# Varying a minibinder against a plant cleavage factor

The target was the 25 kDa subunit of pre-mRNA cleavage factor Im from flowering plants (Mesangiospermae). All structures and binding effects here are model predictions, and experiments might show something different.

Target sequence: MGEEAPILDIESSEENATRRNEDSMVDLYPLSSYYFGSRDAVRVKDEMIADRVVRLKSDYAAHGLRTCVEAVLLVELFKHPHVLLLQYRNSIFKLPGGRLRPGESDVDGLKRKLASKLSVNENVLLPGLEVGECIGKWWRPNFETLMYPFLPPNVKHPKECLKLFLGRLALHQQFVVPKNFKLLAVPLCQLHENEKTYGPIISQIPKLLSKFSFNMMEI

Starting design: MKNYHKLSKKEQLKLMDQAVKVLRKNGSKASDKNIKEVYNGLGHAQSAVNTDYNDPKERDLAIKLAKIVYPDMTKKDVDIAIDFLKSQ

Predicted structure:
């Protein structure tokens, strides 16, 4: 086992640590190990609530349930895990990702949308990204309601589903950020119980990640 | 410095060495290693991920995180490091 942490009461043996390494471990690399560039602004759909509802109704009539996929991407800064967020208009925080095309898989769509937001264009995938497990789902039961962190039992035809995935970043990944967004790194402690600032989905990320152990990688 | 993350490693190391000198002149007792690591983190945060040290909330968060991880760094030390970074 490559970890140097002392064996504590909560880790009963070396065998337990070995059993968890691949599935429950997240390797974190320093922010300074990544590369960052800029590109021209990209269009942001449905900036107003009314535009969102009109388009969701239209898309639902044509294609049924809308599925969105987003990634939780983590870096180390000051020995703390930080989530990469995109900020729009100095007020709206977003996880990188977007809407699936009809018939598109979660993994393929997430890779495409991550390229769309963090690469030169959607056709140049991020080579250092591995799509990890889905860590949470939210459902919109009706066109004008908020997202719920579960599918309500009586809702037979939800209108939207959002899936959050852990994204596993390799060292030296290059990010290219559209000029109408600011890339931010926010520590998990700042997100925790901070729904007022980050909303009901992003503020839950620390809890969704509680099942993982973080390995602060040295380079 | 808004382009810190685009500087060469040599240039970044030179600025970190200068940050040590600046903090020492202002009475810092923190180790050279910790001053360099804090300065480097502040620089990358500002230029790569748009941390805004003119916003008091963002500045206070950076100071808090630096002090938790680097206990020999004082609030004064981190404030001076931020001011030096901004002057470059």
């Amino acid at each position: 086992m490559g970890e140097e942490a002392p064996i504590l009461d909560i880790e009963s043996s070396e065998e337990n640590a070995t059993r968890r390494n691949e599935d429950s471990m997240v390797d974190l690399y320093p922010l300074s190990s990544y590369y960052f560039g800029s590109r021209d602004a990209v269009r942001v759909k449905d900036e107003m609530i009314a535009d969102r509802v009109v388009r969701l109704k239209s898309d639902y009539a044509a294609h049924g349930l809308r599925t969105c996929v987003e990634a939780v991407l983590l870096v180390e800064l000051f020995k703390h895990p930080h989530v990469l967020l995109l900020q729009y208009r100095n007020s709206i925080f977003k996880l990188p990702g977007g809407r699936l095309r009809p018939g598109e898989s979660d993994v393929d769509g997430l890779k495409r949308k991550l390229a769309s937001k963090l690469s030169v264009n959607e056709n140049v995938l991020l080579p250092g990204l591995e799509v990890g497990e889905c860590i949470g789902k939210w459902w919109r039961p009706n066109f004008e309601t908020l997202m719920y962190p579960f599918l309500p039992p009586n809702v037979k035809h939800p209108k939207e589903c959002l899936k959050l995935f852990l994204g596993r970043l390799a060292l030296h990944q290059q990010f290219v950020v559209p000029k109408n967004f600011k890339l931010l790194a926010v520590p998990l402690c700042q997100l925790h119980e901070n729904e007022k600032t980050y909303g009901p989905i992003i503020s839950q990320i620390p809890k969704l990640l509680s099942k993982f152990s973080f390995n602060m990688m040295e380079i | 410095m808004k382009n810190y993350h685009k500087l060469s490693k040599k240039e970044q190391l030179k600025l970190m060495d200068q940050a040590v000198k600046v903090l020492r002149k202002n009475g810092s007792k923190a180790s050279d290693k910790n001053i360099k690591e804090v300065y480097n983190g502040l620089g990358h945060a500002q230029s790569a991920v748009n941390t805004d040290y003119n916003d008091p909330k963002e500045r206070d968060l950076a100071i808090k995180l630096a002090k938790i991880v680097y206990p020999d760094m004082t609030k004064k030390d981190v404030d001076i490091a931020i001011d030096f970074l901004k002057s470059q």

The 88-residue binder sat on the target mainly through two helices. On helix 2, His44 lay against target Leu31 and Ser32, Ala48 met target Phe36, and Val49 nestled among target Leu31, Leu183, Leu184 and Ala185. On helix 3, Leu61 rested on target Pro187 and Gln190. Binder Leu42, Leu65 and Val69 gathered around Phe78 in a target loop. Two binder loop residues, His5 and Asn50, hydrogen-bonded to the target backbone at Phe36 and Leu183, respectively.

Each variant was made by mutating the current lead, meaning the best binder so far, which was initially the starting design.

1. Y70V left predicted affinity about the same. The binder's loop tyrosine had only grazed target Phe78 and Lys79, and valine made no lasting contact, so there was apparently little to lose. Tyr70 stayed.

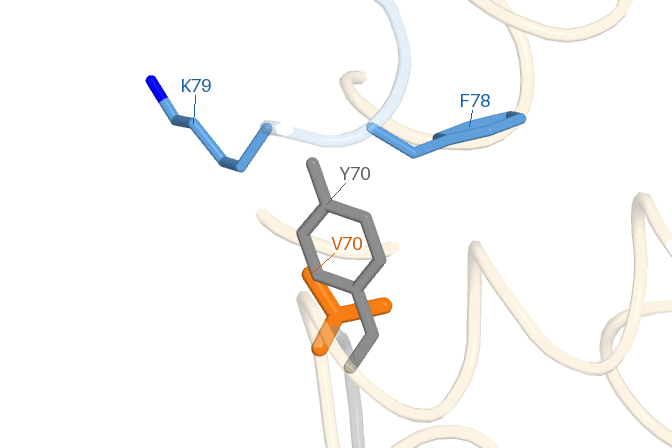
Y70V beside target Phe78 and Lys79, with the old side chain gray, the new one orange and target residues blue. Throughout, dashed lines are the polar contacts of just the one model drawn; the text goes by what most predictions agree on, which may be fewer bonds.

2. With A45G, predicted affinity fell. Alanine and glycine both lightly touched target Leu31 and Leu77, so the contacts did not explain the drop. Glycine's flexibility may have weakened helix 2, and Ala45 was retained.

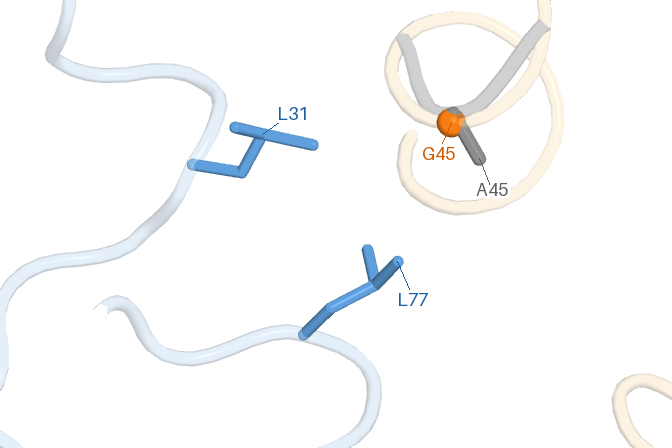
A45G with target Leu31 and Leu77.

3. The H5N variant underperformed the current lead by a wide margin in silico. His5 had rested against target Phe36 and hydrogen-bonded to its backbone, whereas asparagine merely brushed it. Although asparagine can also form hydrogen bonds, it probably lacked the ring's reach and flat surface.

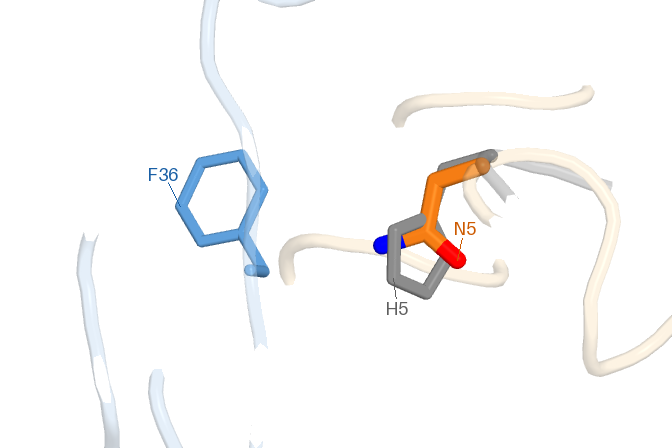
H5N next to target Phe36.

4. H44F raised predicted affinity, and this variant became the current lead. Both rings lay against target Leu31 and Ser32 from helix 2. With the partners unchanged, the likely gain was chemical: phenylalanine is more hydrophobic than histidine and easier to bury beside a leucine.

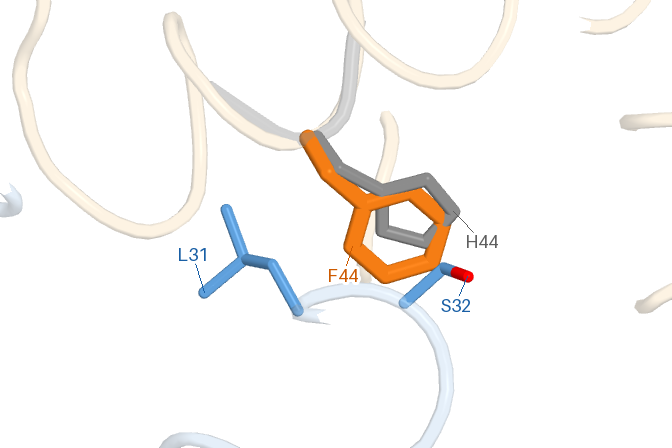
H44F with target Leu31 and Ser32.

5. Predicted affinity fell sharply with N50D. Like asparagine, aspartate leaned on target Lys182 and hydrogen-bonded to the Leu183 backbone, leaving no obvious cause among the contacts. Partly burying a negative charge may have been costly, even near a lysine.

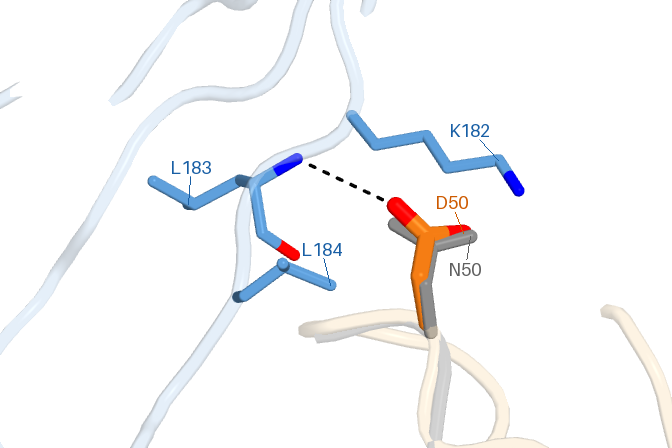
N50D alongside target Lys182, Leu183 and Leu184.

6. A45V greatly underperformed in silico. Ala45 had sat just within reach of target Leu31 and Leu77, but with valine the binder could not be placed reliably. Together with the glycine result, this suggested a need for a small, helix-favoring residue.

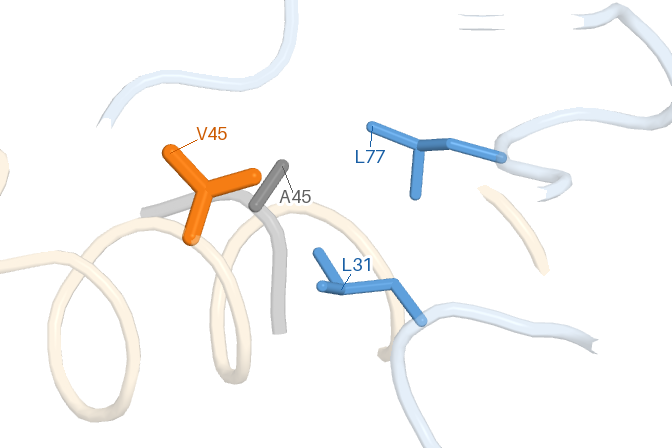
A45V with target Leu31 and Leu77.

7. S87E made no appreciable difference to predicted affinity and was not kept. Neither serine nor glutamate at this helix 4 position held any contact with the target, so the added charge presumably had no partner there.

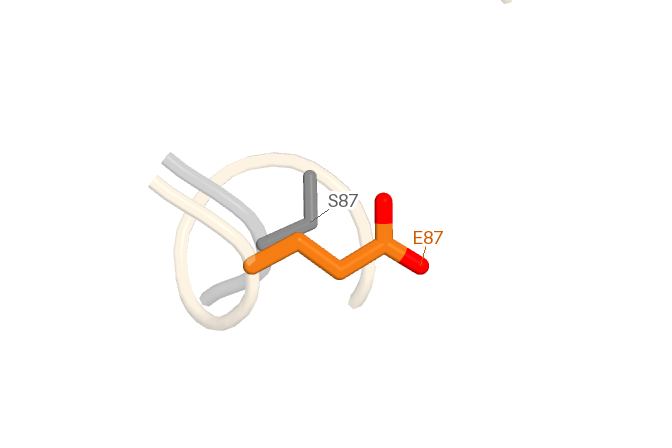
S87E, with no target residue close enough to be drawn.

8. The F44Y variant matched the current lead in silico. Tyrosine covered target Leu31 and Ser32 as phenylalanine had, suggesting that the six-membered ring mattered and the hydroxyl added little. Phe44 remained.

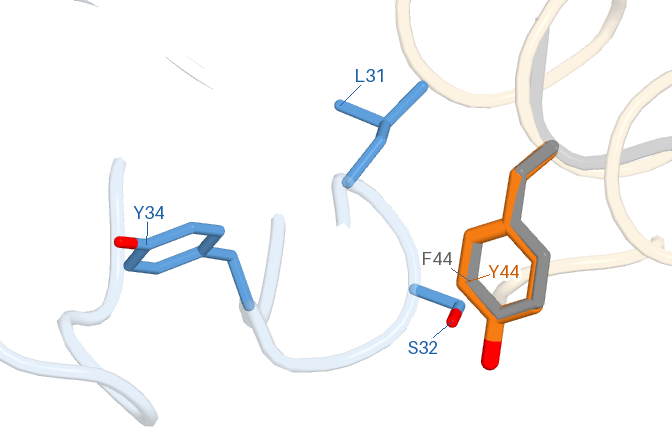
F44Y near target Leu31, Ser32 and Tyr34.

9. Together, I68E and Y70F outperformed the current lead in silico, and both were carried forward. On helix 3, Ile68 had made no persistent contact, while Glu68 hydrogen-bonded to target His80. Tyr70 had skimmed target Phe78 and Lys79, and Phe70 skimmed only Phe78. The new bond was a plausible contributor, but neither mutation was tested alone.

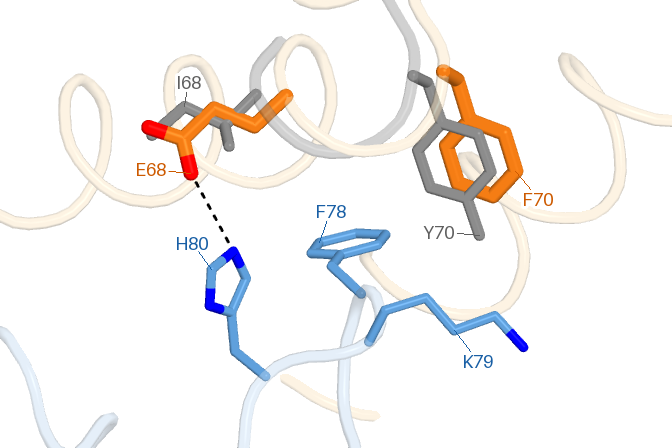
I68E and Y70F with target Phe78, Lys79 and His80.

10. Predicted affinity held steady with L65Y. Tyrosine kept this helix 3 position's contacts with target Phe78, His80 and Pro187 and added His82. Binder Val38 and Phe70 also settled against target Phe78, and His5 regained its intermittent bond to the target Phe36 backbone. More contacts brought no clear benefit, so Leu65 stayed.

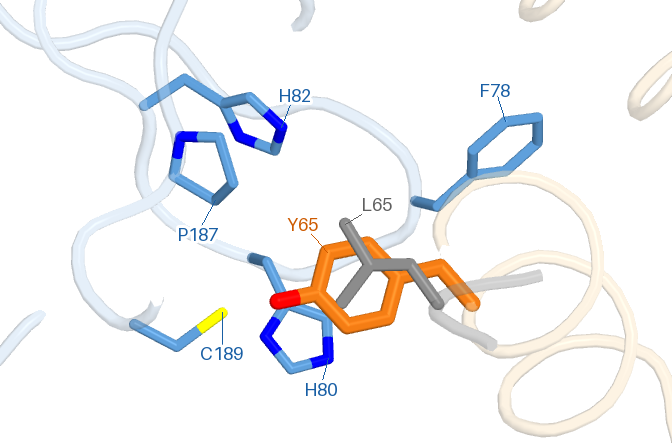
L65Y among target Phe78, His80, His82, Pro187 and Cys189.

11. N50A lowered predicted affinity. Alanine still touched target Lys182 but lost the hydrogen bond to the Leu183 backbone. Since aspartate had kept that bond and still underperformed, this loop position seemed to need a side chain both neutral and able to hydrogen-bond.

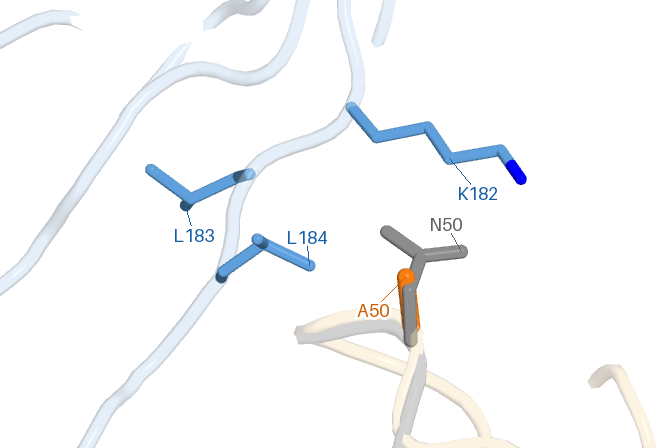
N50A alongside target Lys182, Leu183 and Leu184.

12. With V69G, predicted affinity rose, making this variant the current lead. Val69 on helix 3 had pressed against target Phe78 and Lys79, which glycine hardly reached. However, binder Phe70 now lay against both, and binder Glu37 formed a salt bridge with Lys79. Removing the valine probably made room for these other partners to approach the target loop.

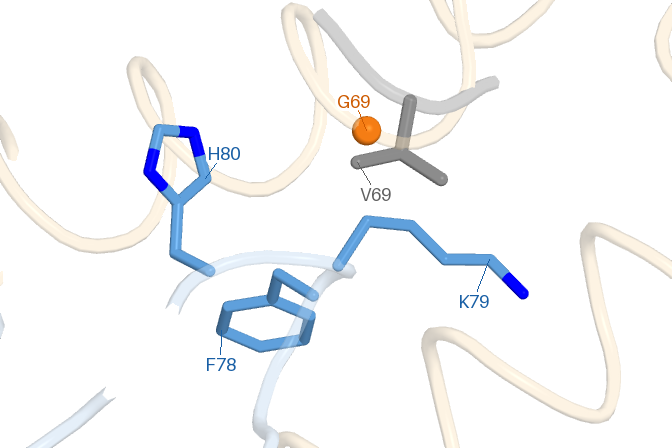
V69G beside target Phe78, Lys79 and His80.

13. L42A performed on a par with the current lead in silico. Shortening this helix 2 side chain reduced a firm contact with target Phe78 to a glancing one, perhaps tolerated because other binder residues still surrounded the ring. Leu42 was retained.

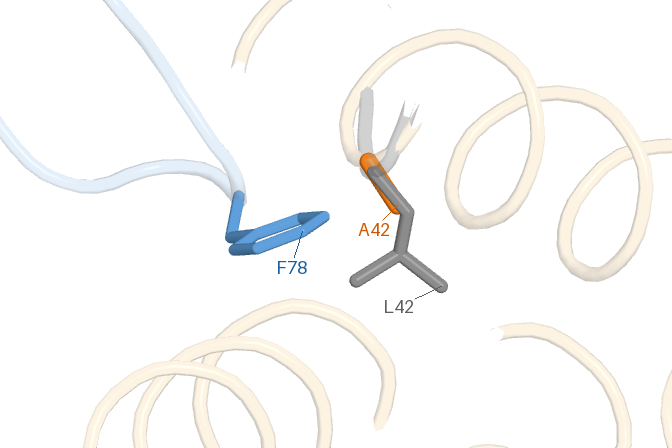
L42A next to target Phe78.

14. A66L left predicted affinity essentially unchanged and was not adopted. Both alanine and leucine met target Phe78 from helix 3. Binder Ala45 gained contact with target Leu77, and binder Ala62 with Phe78, but Phe70 lost its hold on that ring. The gains and the loss may have cancelled.

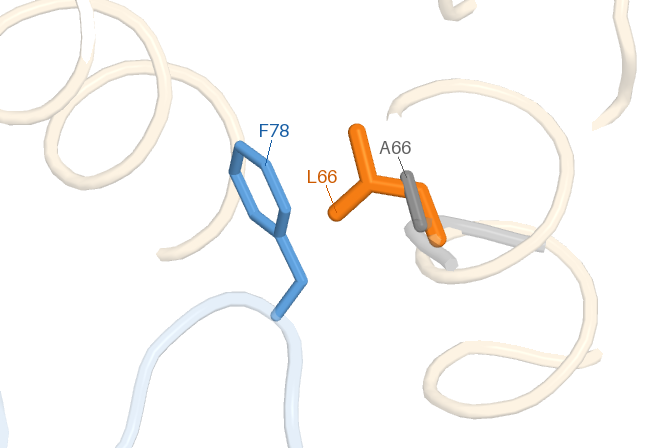
A66L next to target Phe78.

15. The L42W variant underperformed in silico. Tryptophan contacted target Phe78 as leucine had, but binder Ala66 lost its contact with that residue. Given that alanine had been tolerated at position 42, crowding by the bulky indole was a reasonable explanation.

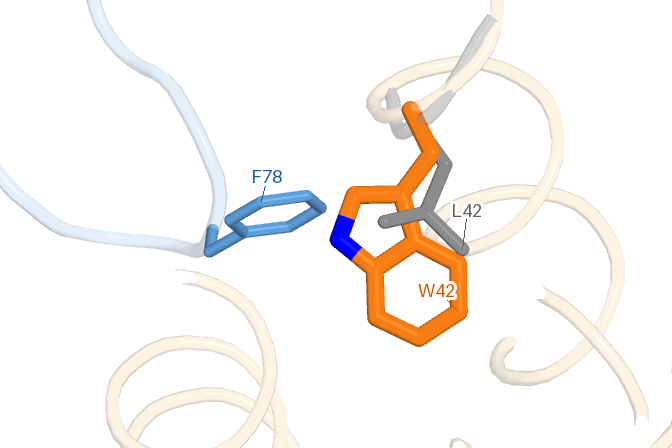
L42W next to target Phe78.

16. Pairing V38A with L65V produced no clear change in predicted affinity. Position 38 on helix 2 stayed in faint contact with target Phe78. Val65 preserved leucine's contacts with target Phe78, His80 and Pro187, while binder Glu68 also came to rest against His80. The smaller side chains seemed adequate, but neither was kept.

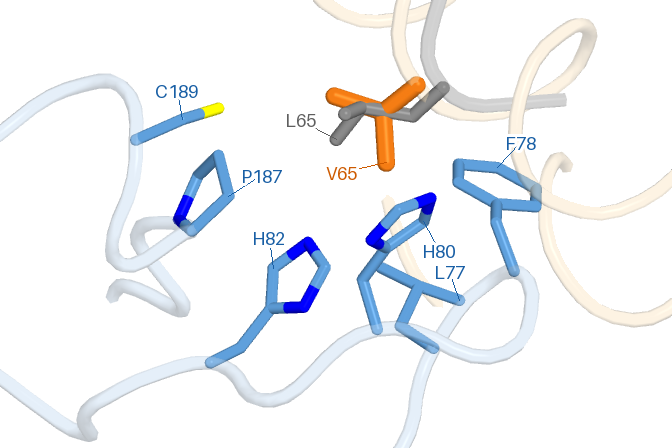
L65V among target Leu77, Phe78, His80, His82, Pro187 and Cys189.

17. When L42T and A66W were combined, predicted affinity fell steeply. Both positions lost their contact with target Phe78, and the binder shifted. Its Glu37 salt bridge and the hydrogen bonds from Asn50 and Glu68 also disappeared. Tryptophan may have been too large, or threonine poorly suited to a hydrophobic helical site, but their effects could not be separated.

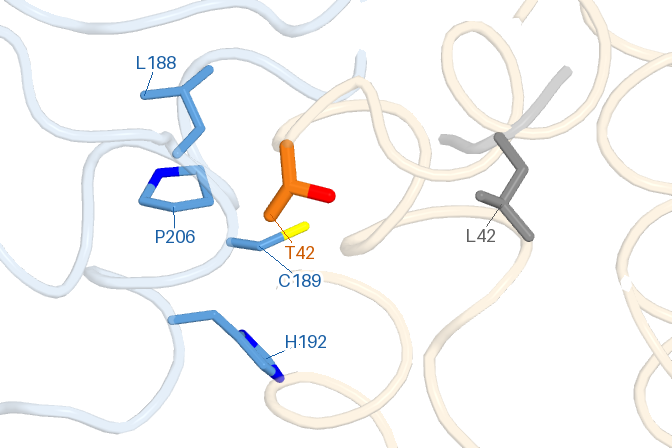
L42T, with the old binder laid onto the new pose, near target Leu188, Cys189, His192 and Pro206.

18. A48G with F70Y came out level with the current lead in silico, and neither was carried forward. Ala48 had rested on target Phe36, whereas glycine only grazed Phe36 and Leu183. Possibly in compensation, binder Val49 reached Phe36 and His5 bonded to its backbone again. Tyr70 kept phenylalanine's contacts with target Phe78 and Lys79.

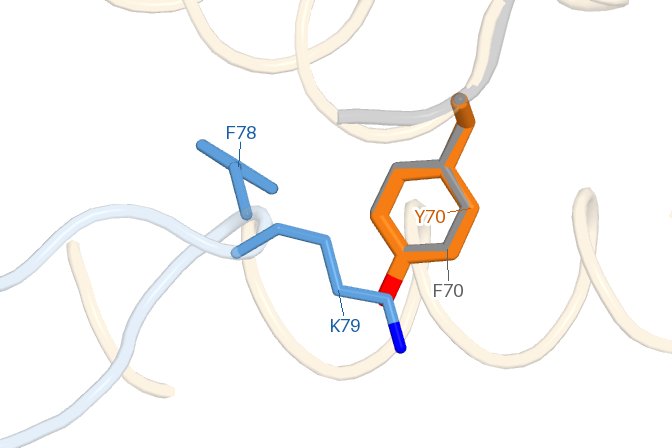
F70Y beside target Phe78 and Lys79.

The best design overall was variant 12, carrying H44F, I68E, V69G and Y70F. It far outperformed the starting design in silico, and its interface was predicted with confidence.

Final design: MKNYHKLSKKEQLKLMDQAVKVLRKNGSKASDKNIKEVYNGLGFAQSAVNTDYNDPKERDLAIKLAKEGFPDMTKKDVDIAIDFLKSQ

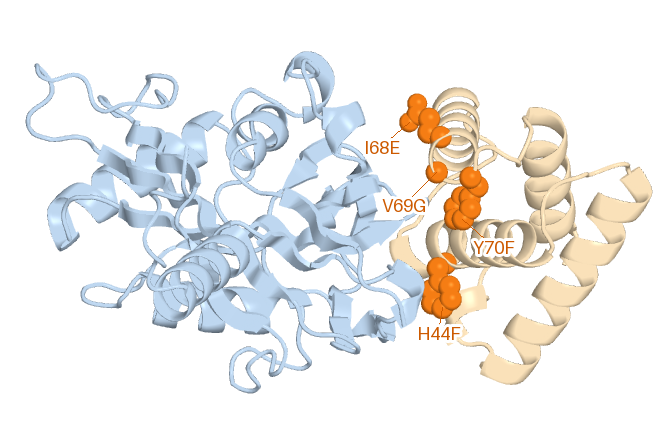
The final complex, with the target pale blue, the binder pale orange and side chains that differ from the start as orange spheres.

Around target Leu31, Ser32 and Phe36, the predictions favored a binder with phenylalanine or tyrosine at position 44, histidine at 5 and alanine at 45. Along the target strand bearing Leu183, they favored a neutral hydrogen-bonding asparagine at binder position 50. Binder Val49 and Leu61 supplied hydrophobic contacts, although neither was varied.

Around target Phe78, Lys79 and His80, the favored binder had glycine at 69, an aromatic ring at 70, and glutamates at 37 and 68 as polar partners, though the glutamates' individual contributions were not isolated. Position 65 accepted several sizes of side chain, and 42 and 66 each accepted alanine or leucine. The predictions argued against asparagine at 5, glycine or valine at 45, aspartate or alanine at 50, tryptophan at 42, and the pairing of Thr42 with Trp66.